Changes to a minibinder for a bacterial MOSC domain-containing protein

The target is a bacterial MOSC domain-containing protein, possibly just one domain of it.

Target sequence: MHLDATALDAGLPEIRRSPADEGTVEMIVRRPDLGLRECLDVGELSTQTGLVGDSWDRRPSRRTEDGGPHPDMQLNLINARLSSLIAAGDEEQRALAGDQLHLDLDLSVENLPAGTRLALGTAVIEVTDQPHTGCAKFRQRFGADAHRFVTHGEGAELRLRGINAKVVQPGTVCVGDVVRKL

Starting binder sequence: QYIFLEVPEPEGLARYLGIPDIERLTPAEYAELREIARRLSPGGPPLSRAEREALLARAREIAERYRAR

Nothing here has been measured, and every structure and outcome is a computed prediction.

Round 1. For the Glu6Val and Arg52Gly variant, predicted affinity falls far below that of the starting design, our first reference. Glu6, on the binder's strand, forms salt bridges with target Arg37 and Arg141, while Arg52, on its third helix, pairs with target Glu92. Neither replacement is charged, and the variant cannot be placed reliably on the target. Losing all those bridges is a plausible cause, but we can't divide the blame. Both changes are dropped.

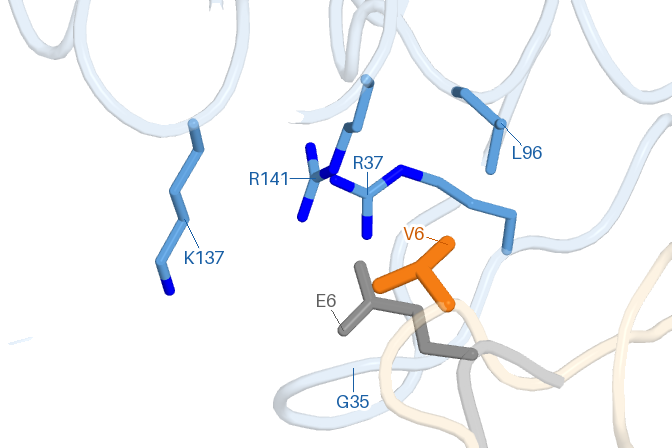
Glu6Val near target Gly35, Arg37 and Arg141, with the old side chain gray, the new one orange and target residues blue. Each close-up shows one of several predicted models, with close polar atoms joined by dashes; the description keeps to bonds found in a majority of the models.

Round 2. Checked in silico, Glu9Asp looks like an upgrade. The change shortens a side chain in the loop after the binder's strand and keeps its negative charge. Neither version touches the target consistently, so the contacts don't explain the gain. This variant becomes the reference.

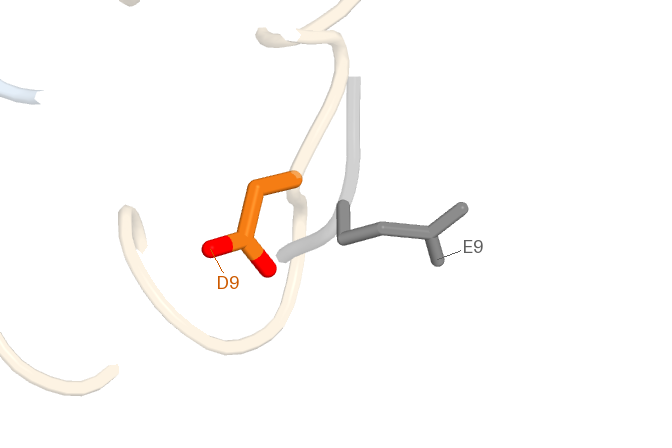
Glu9Asp, with no target residue near enough to draw.

Round 3. With Tyr2Phe and Phe4His, the binder is predicted to bind worse than the reference. Position 2, just before the strand, loses its hydroxyl and its hydrogen bond to target Glu91. On the strand, Phe4 rests against target Cys39, Glu91, Glu92 and Ala95, whereas the smaller, more polar histidine keeps only the last two. The backbone hydrogen bonds survive, so the cost probably lies in one or both side chains. Neither change stays.

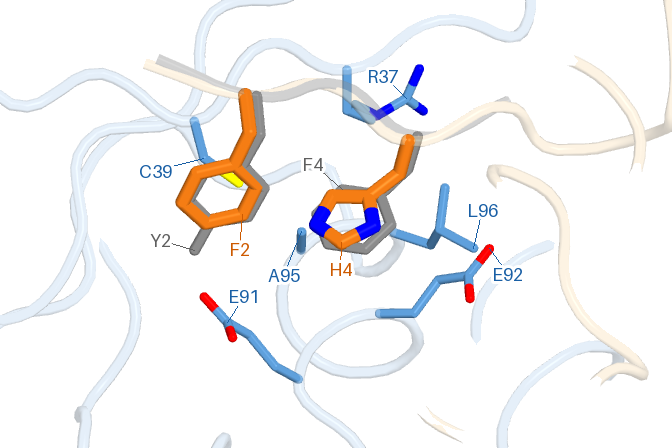
Phe4His and Tyr2Phe beside target Arg37, Cys39, Glu91, Glu92 and Ala95.

Round 4. If Glu6Ile and Pro8Leu are introduced, binding is expected to improve. The pose shifts, with the binder's strand sliding two residues along the target's. Position 6 gives up its salt bridges and moves its backbone pairing from target Gly35 to Arg37, with the isoleucine lying against Arg37 and Glu92. Pro8 had no lasting contact, but Leu8 takes over the backbone bond to Gly35 and nestles against target Arg37 and Leu96. Binder Phe4 now pairs with target Cys39, and binder Tyr2 with target Asp41.

Leucine supplies a backbone NH that proline lacks, and both new side chains are hydrophobic, which may favor this register. Evidently the Glu6 salt bridges are dispensable in this combination. The two changes enter the reference together.

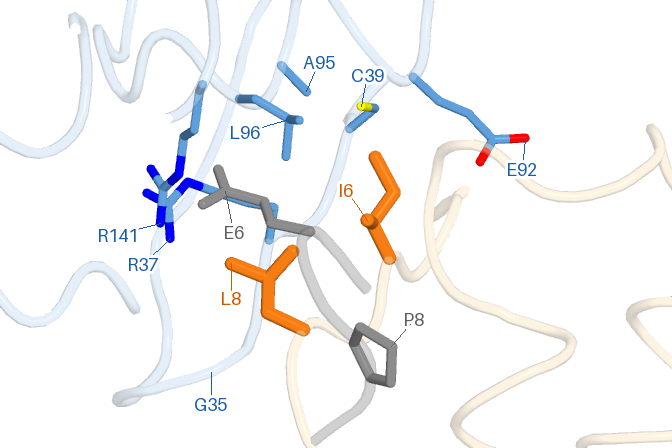
Glu6Ile and Pro8Leu near target Gly35, Arg37, Glu92 and Leu96, with the old binder overlaid on the new pose.

Round 5. Given Ile6Tyr and Leu8Ala, the binder engages the target far less readily in the prediction. No dependable pose emerges. Tyrosine may be too bulky for the spot by target Arg37 and Glu92, and alanine is probably too short to reach target Leu96, though either could be responsible. The reference keeps Ile6 and Leu8.

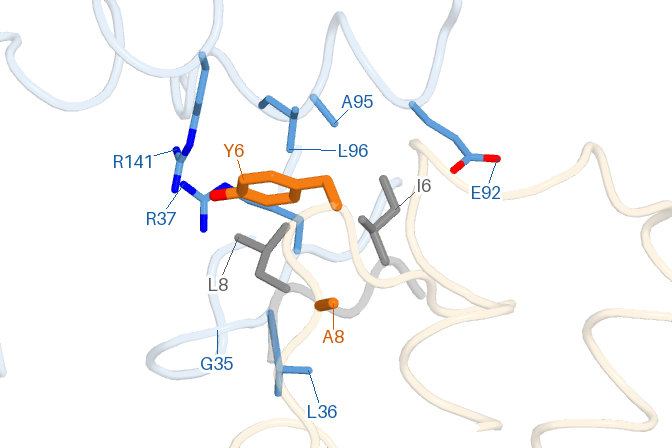
Ile6Tyr and Leu8Ala, superimposed on the earlier pose, near target Gly35, Arg37, Glu92 and Leu96.

Round 6. For the Glu29Gln variant, predicted affinity falls relative to the reference. The change removes a negative charge from the binder's second helix. Neither residue makes a persistent target contact, so the interface offers no explanation. Glu29 stays.

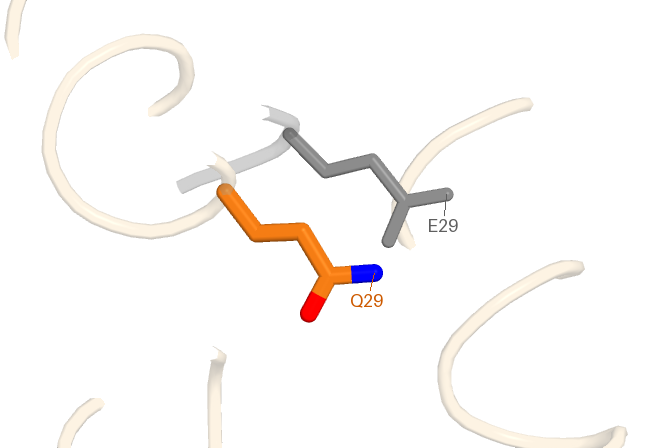
Glu29Gln, with no target residue within drawing range.

Round 7. Asp9Thr with Tyr16Arg looks like a large downgrade in silico. In the reference, Asp9 only grazes target Gly35, while Tyr16, on the first helix, leans on target Leu36 and hydrogen-bonds to Glu38. Arginine might seem a natural partner for that glutamate, yet the variant has no trustworthy pose. Losing the ring over Leu36 could be the trouble, but so could the loop change. Both are discarded.

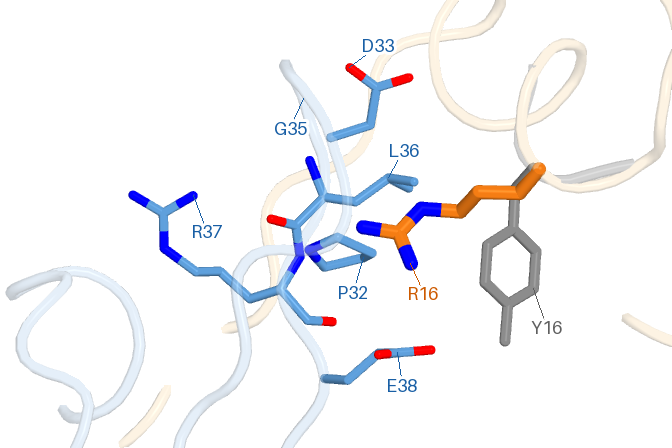
Tyr16Arg, overlaid on the earlier pose, near target Pro32, Leu36 and Glu38.

Round 8. Next to the reference, the Phe4Tyr and Arg52Lys variant is predicted to bind worse. Tyr4 keeps the phenylalanine's contacts with target Cys39 and Glu92 and adds a hydrogen bond to Glu92. Lys52 forms a salt bridge with that same glutamate, which Arg52 only brushes in the reference. These contacts don't account for the decline, a reminder that extra polar bonds need not help. Neither change is kept.

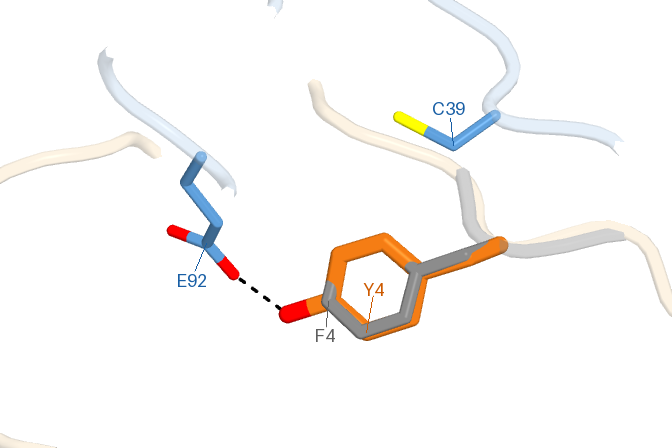
Phe4Tyr next to target Cys39 and Glu92.

Round 9. If Phe4Arg goes in, binding is expected to improve. Arginine keeps the backbone bond to target Cys39 and trades the ring's packing for salt bridges with Glu91 and Glu92 on the target's helix. Binder Tyr2 loses its backbone bonds to target Asp41, apparently an affordable price. A long, positive side chain seems to suit this acidic patch, offering a charge that phenylalanine, tyrosine and a mostly neutral histidine lack. Arg4 joins the reference.

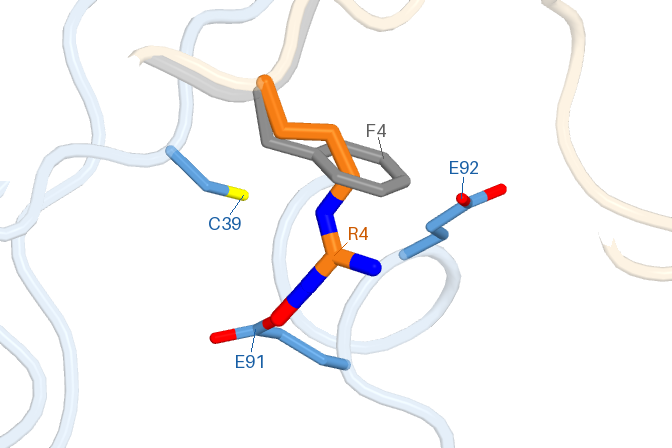
Phe4Arg with target Cys39, Glu91 and Glu92.

Round 10. With Gln1Tyr and Ile6Trp, the modelled binder takes to the target far less readily. At the N-terminus, either residue touches target Val42. Trp6 holds the backbone bond to target Arg37 but no longer packs against that residue, and two salt bridges vanish: binder Arg4 to target Glu91, and binder Arg52 to target Glu92. Together with round 5, this suggests that large rings fit poorly at position 6, although neither was tested alone. The reference is unchanged.

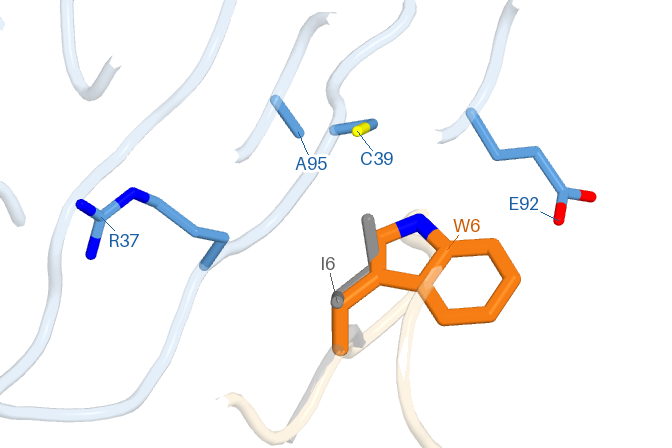
Ile6Trp among target Arg37, Cys39, Glu92 and Ala95.

Round 11. For the Val7Asn variant, computed affinity falls steeply. Both side chains meet target Leu36, but asparagine is polar and less inclined than valine to form a strand. Binder Arg4 also loses its salt bridge to target Glu92, and binder Ile6 its packing with target Arg37. My inference is that valine steadies the strand and suits the hydrophobic leucine opposite. Val7 stays.

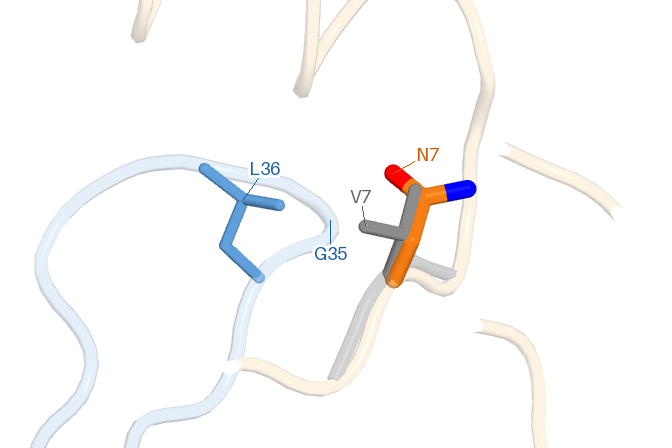
Val7Asn beside target Gly35 and Leu36.

Round 12. Checked in silico, Gly12Ala with Leu13Phe comes out as an upgrade. Both sit in the binder's first helix. Gly12 hardly reaches the target, whereas Ala12 fits against target Asp33, Gly35 and Leu36. Position 13 just skims Leu36 either way. Binder Asp9 gains a backbone bond to target Gly35 and binder Tyr16 reaches target Pro32, while binder Arg15 loses a hydrogen bond to the backbone of target Leu34.

Alanine favors helices and may fill a small gap here, but a contribution from Phe13 can't be excluded. Both carry forward into the reference.

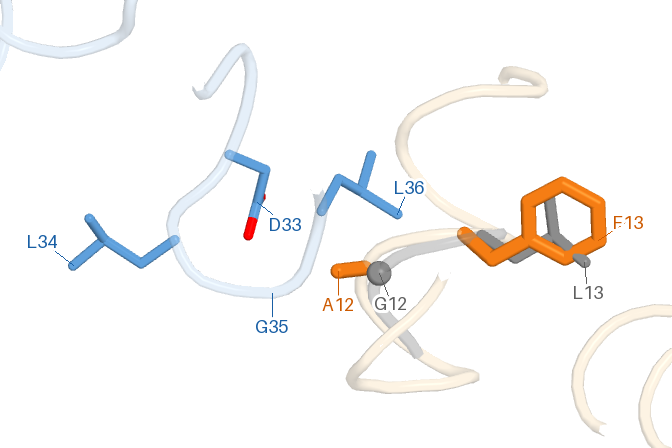
Gly12Ala and Leu13Phe near target Asp33, Leu34, Gly35 and Leu36.

Round 13. The Tyr2Phe and Tyr16Asn variant is predicted to bind worse than the reference. Position 2 has only glancing contact with target Cys39, Leu40 and Asp41, with or without its hydroxyl. The short Asn16 still touches target Leu36 but loses both the Pro32 contact and the hydrogen bond to Glu38. That makes position 16 the likelier cause, without proving it. Both tyrosines remain.

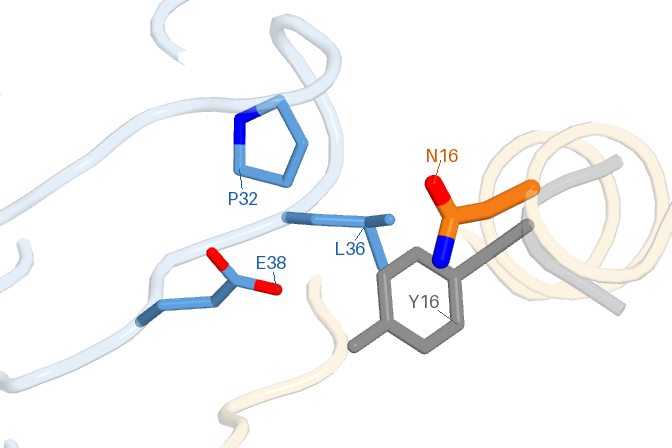
Tyr16Asn facing target Pro32, Leu36 and Glu38.

Round 14. If Tyr16Phe is introduced, binding is expected to stay about the same. Phenylalanine gives up the hydrogen bond to target Glu38 but still covers Pro32 and Leu36. So the ring appears to matter more than the hydroxyl, consistent with the declines in the variants carrying arginine or asparagine here. With no gain, the reference keeps Tyr16.

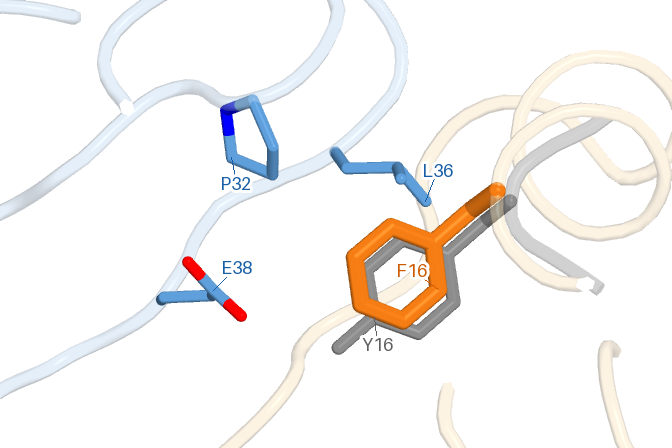
Tyr16Phe against target Pro32, Leu36 and Glu38.

Round 15. Given Asp9Pro, the binder is predicted to bind far less readily. Proline still touches target Gly35, but the backbone hydrogen bond is gone, as fits a residue with no NH to donate. Binder Leu5, Leu8 and Ala12 also lose contact with target Leu36, Arg37 and Asp33, respectively, suggesting that the rigid ring distorts the loop and its surroundings. New hydrogen bonds from binder Gln1 and Arg15 to the target's backbone don't make up for it. Asp9 stays.

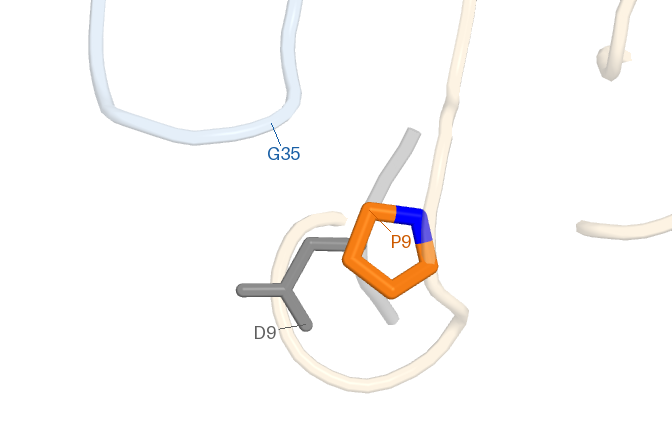
Asp9Pro next to target Gly35.

The best design overall is the one from round 12, carrying Phe4Arg, Glu6Ile, Pro8Leu, Glu9Asp, Gly12Ala and Leu13Phe. It is predicted to bind far better than the start, and its interface is modelled with confidence.

Final binder sequence: QYIRLIVLDPEAFARYLGIPDIERLTPAEYAELREIARRLSPGGPPLSRAEREALLARAREIAERYRAR

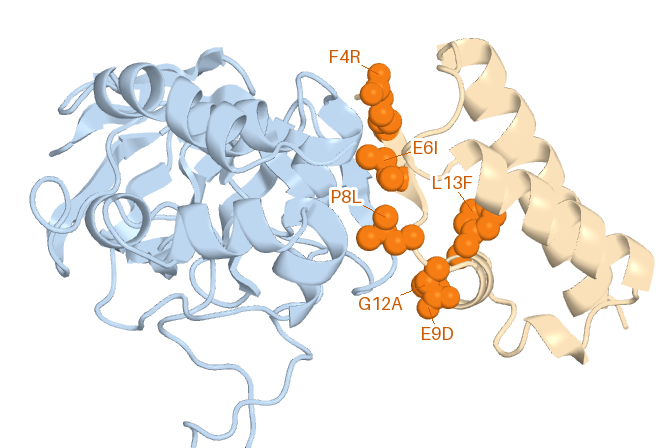
The final complex, with the target pale blue, the binder pale orange and side chains that differ from the start as orange spheres.

So what does this target want? The predictions favor a binder strand running alongside target Gly35 to Cys39, with backbone bonds from position 4 to Cys39, 6 to Arg37, and 8 and 9 to Gly35. They favor arginine at 4 facing the target's acidic helix, where binder Arg52 also pairs with Glu92. Medium-sized aliphatic residues do well along this stretch: isoleucine at 6 against target Arg37 and Glu92, valine at 7 on Leu36, and leucine at 8 reaching Leu96. Aspartate is preferred to glutamate at 9. On the first helix, the favored set is alanine at 12, tested only with phenylalanine at 13, and an aromatic ring at 16 over target Pro32 and Leu36, hydroxyl optional.

The clearest things to avoid, by these predictions, are asparagine at 7 and proline at 9, along with the unexplained loss from glutamine at 29. Large rings at 6, alanine at 8 and polar, nonaromatic residues at 16 also look unfavorable, though that evidence comes only from paired changes.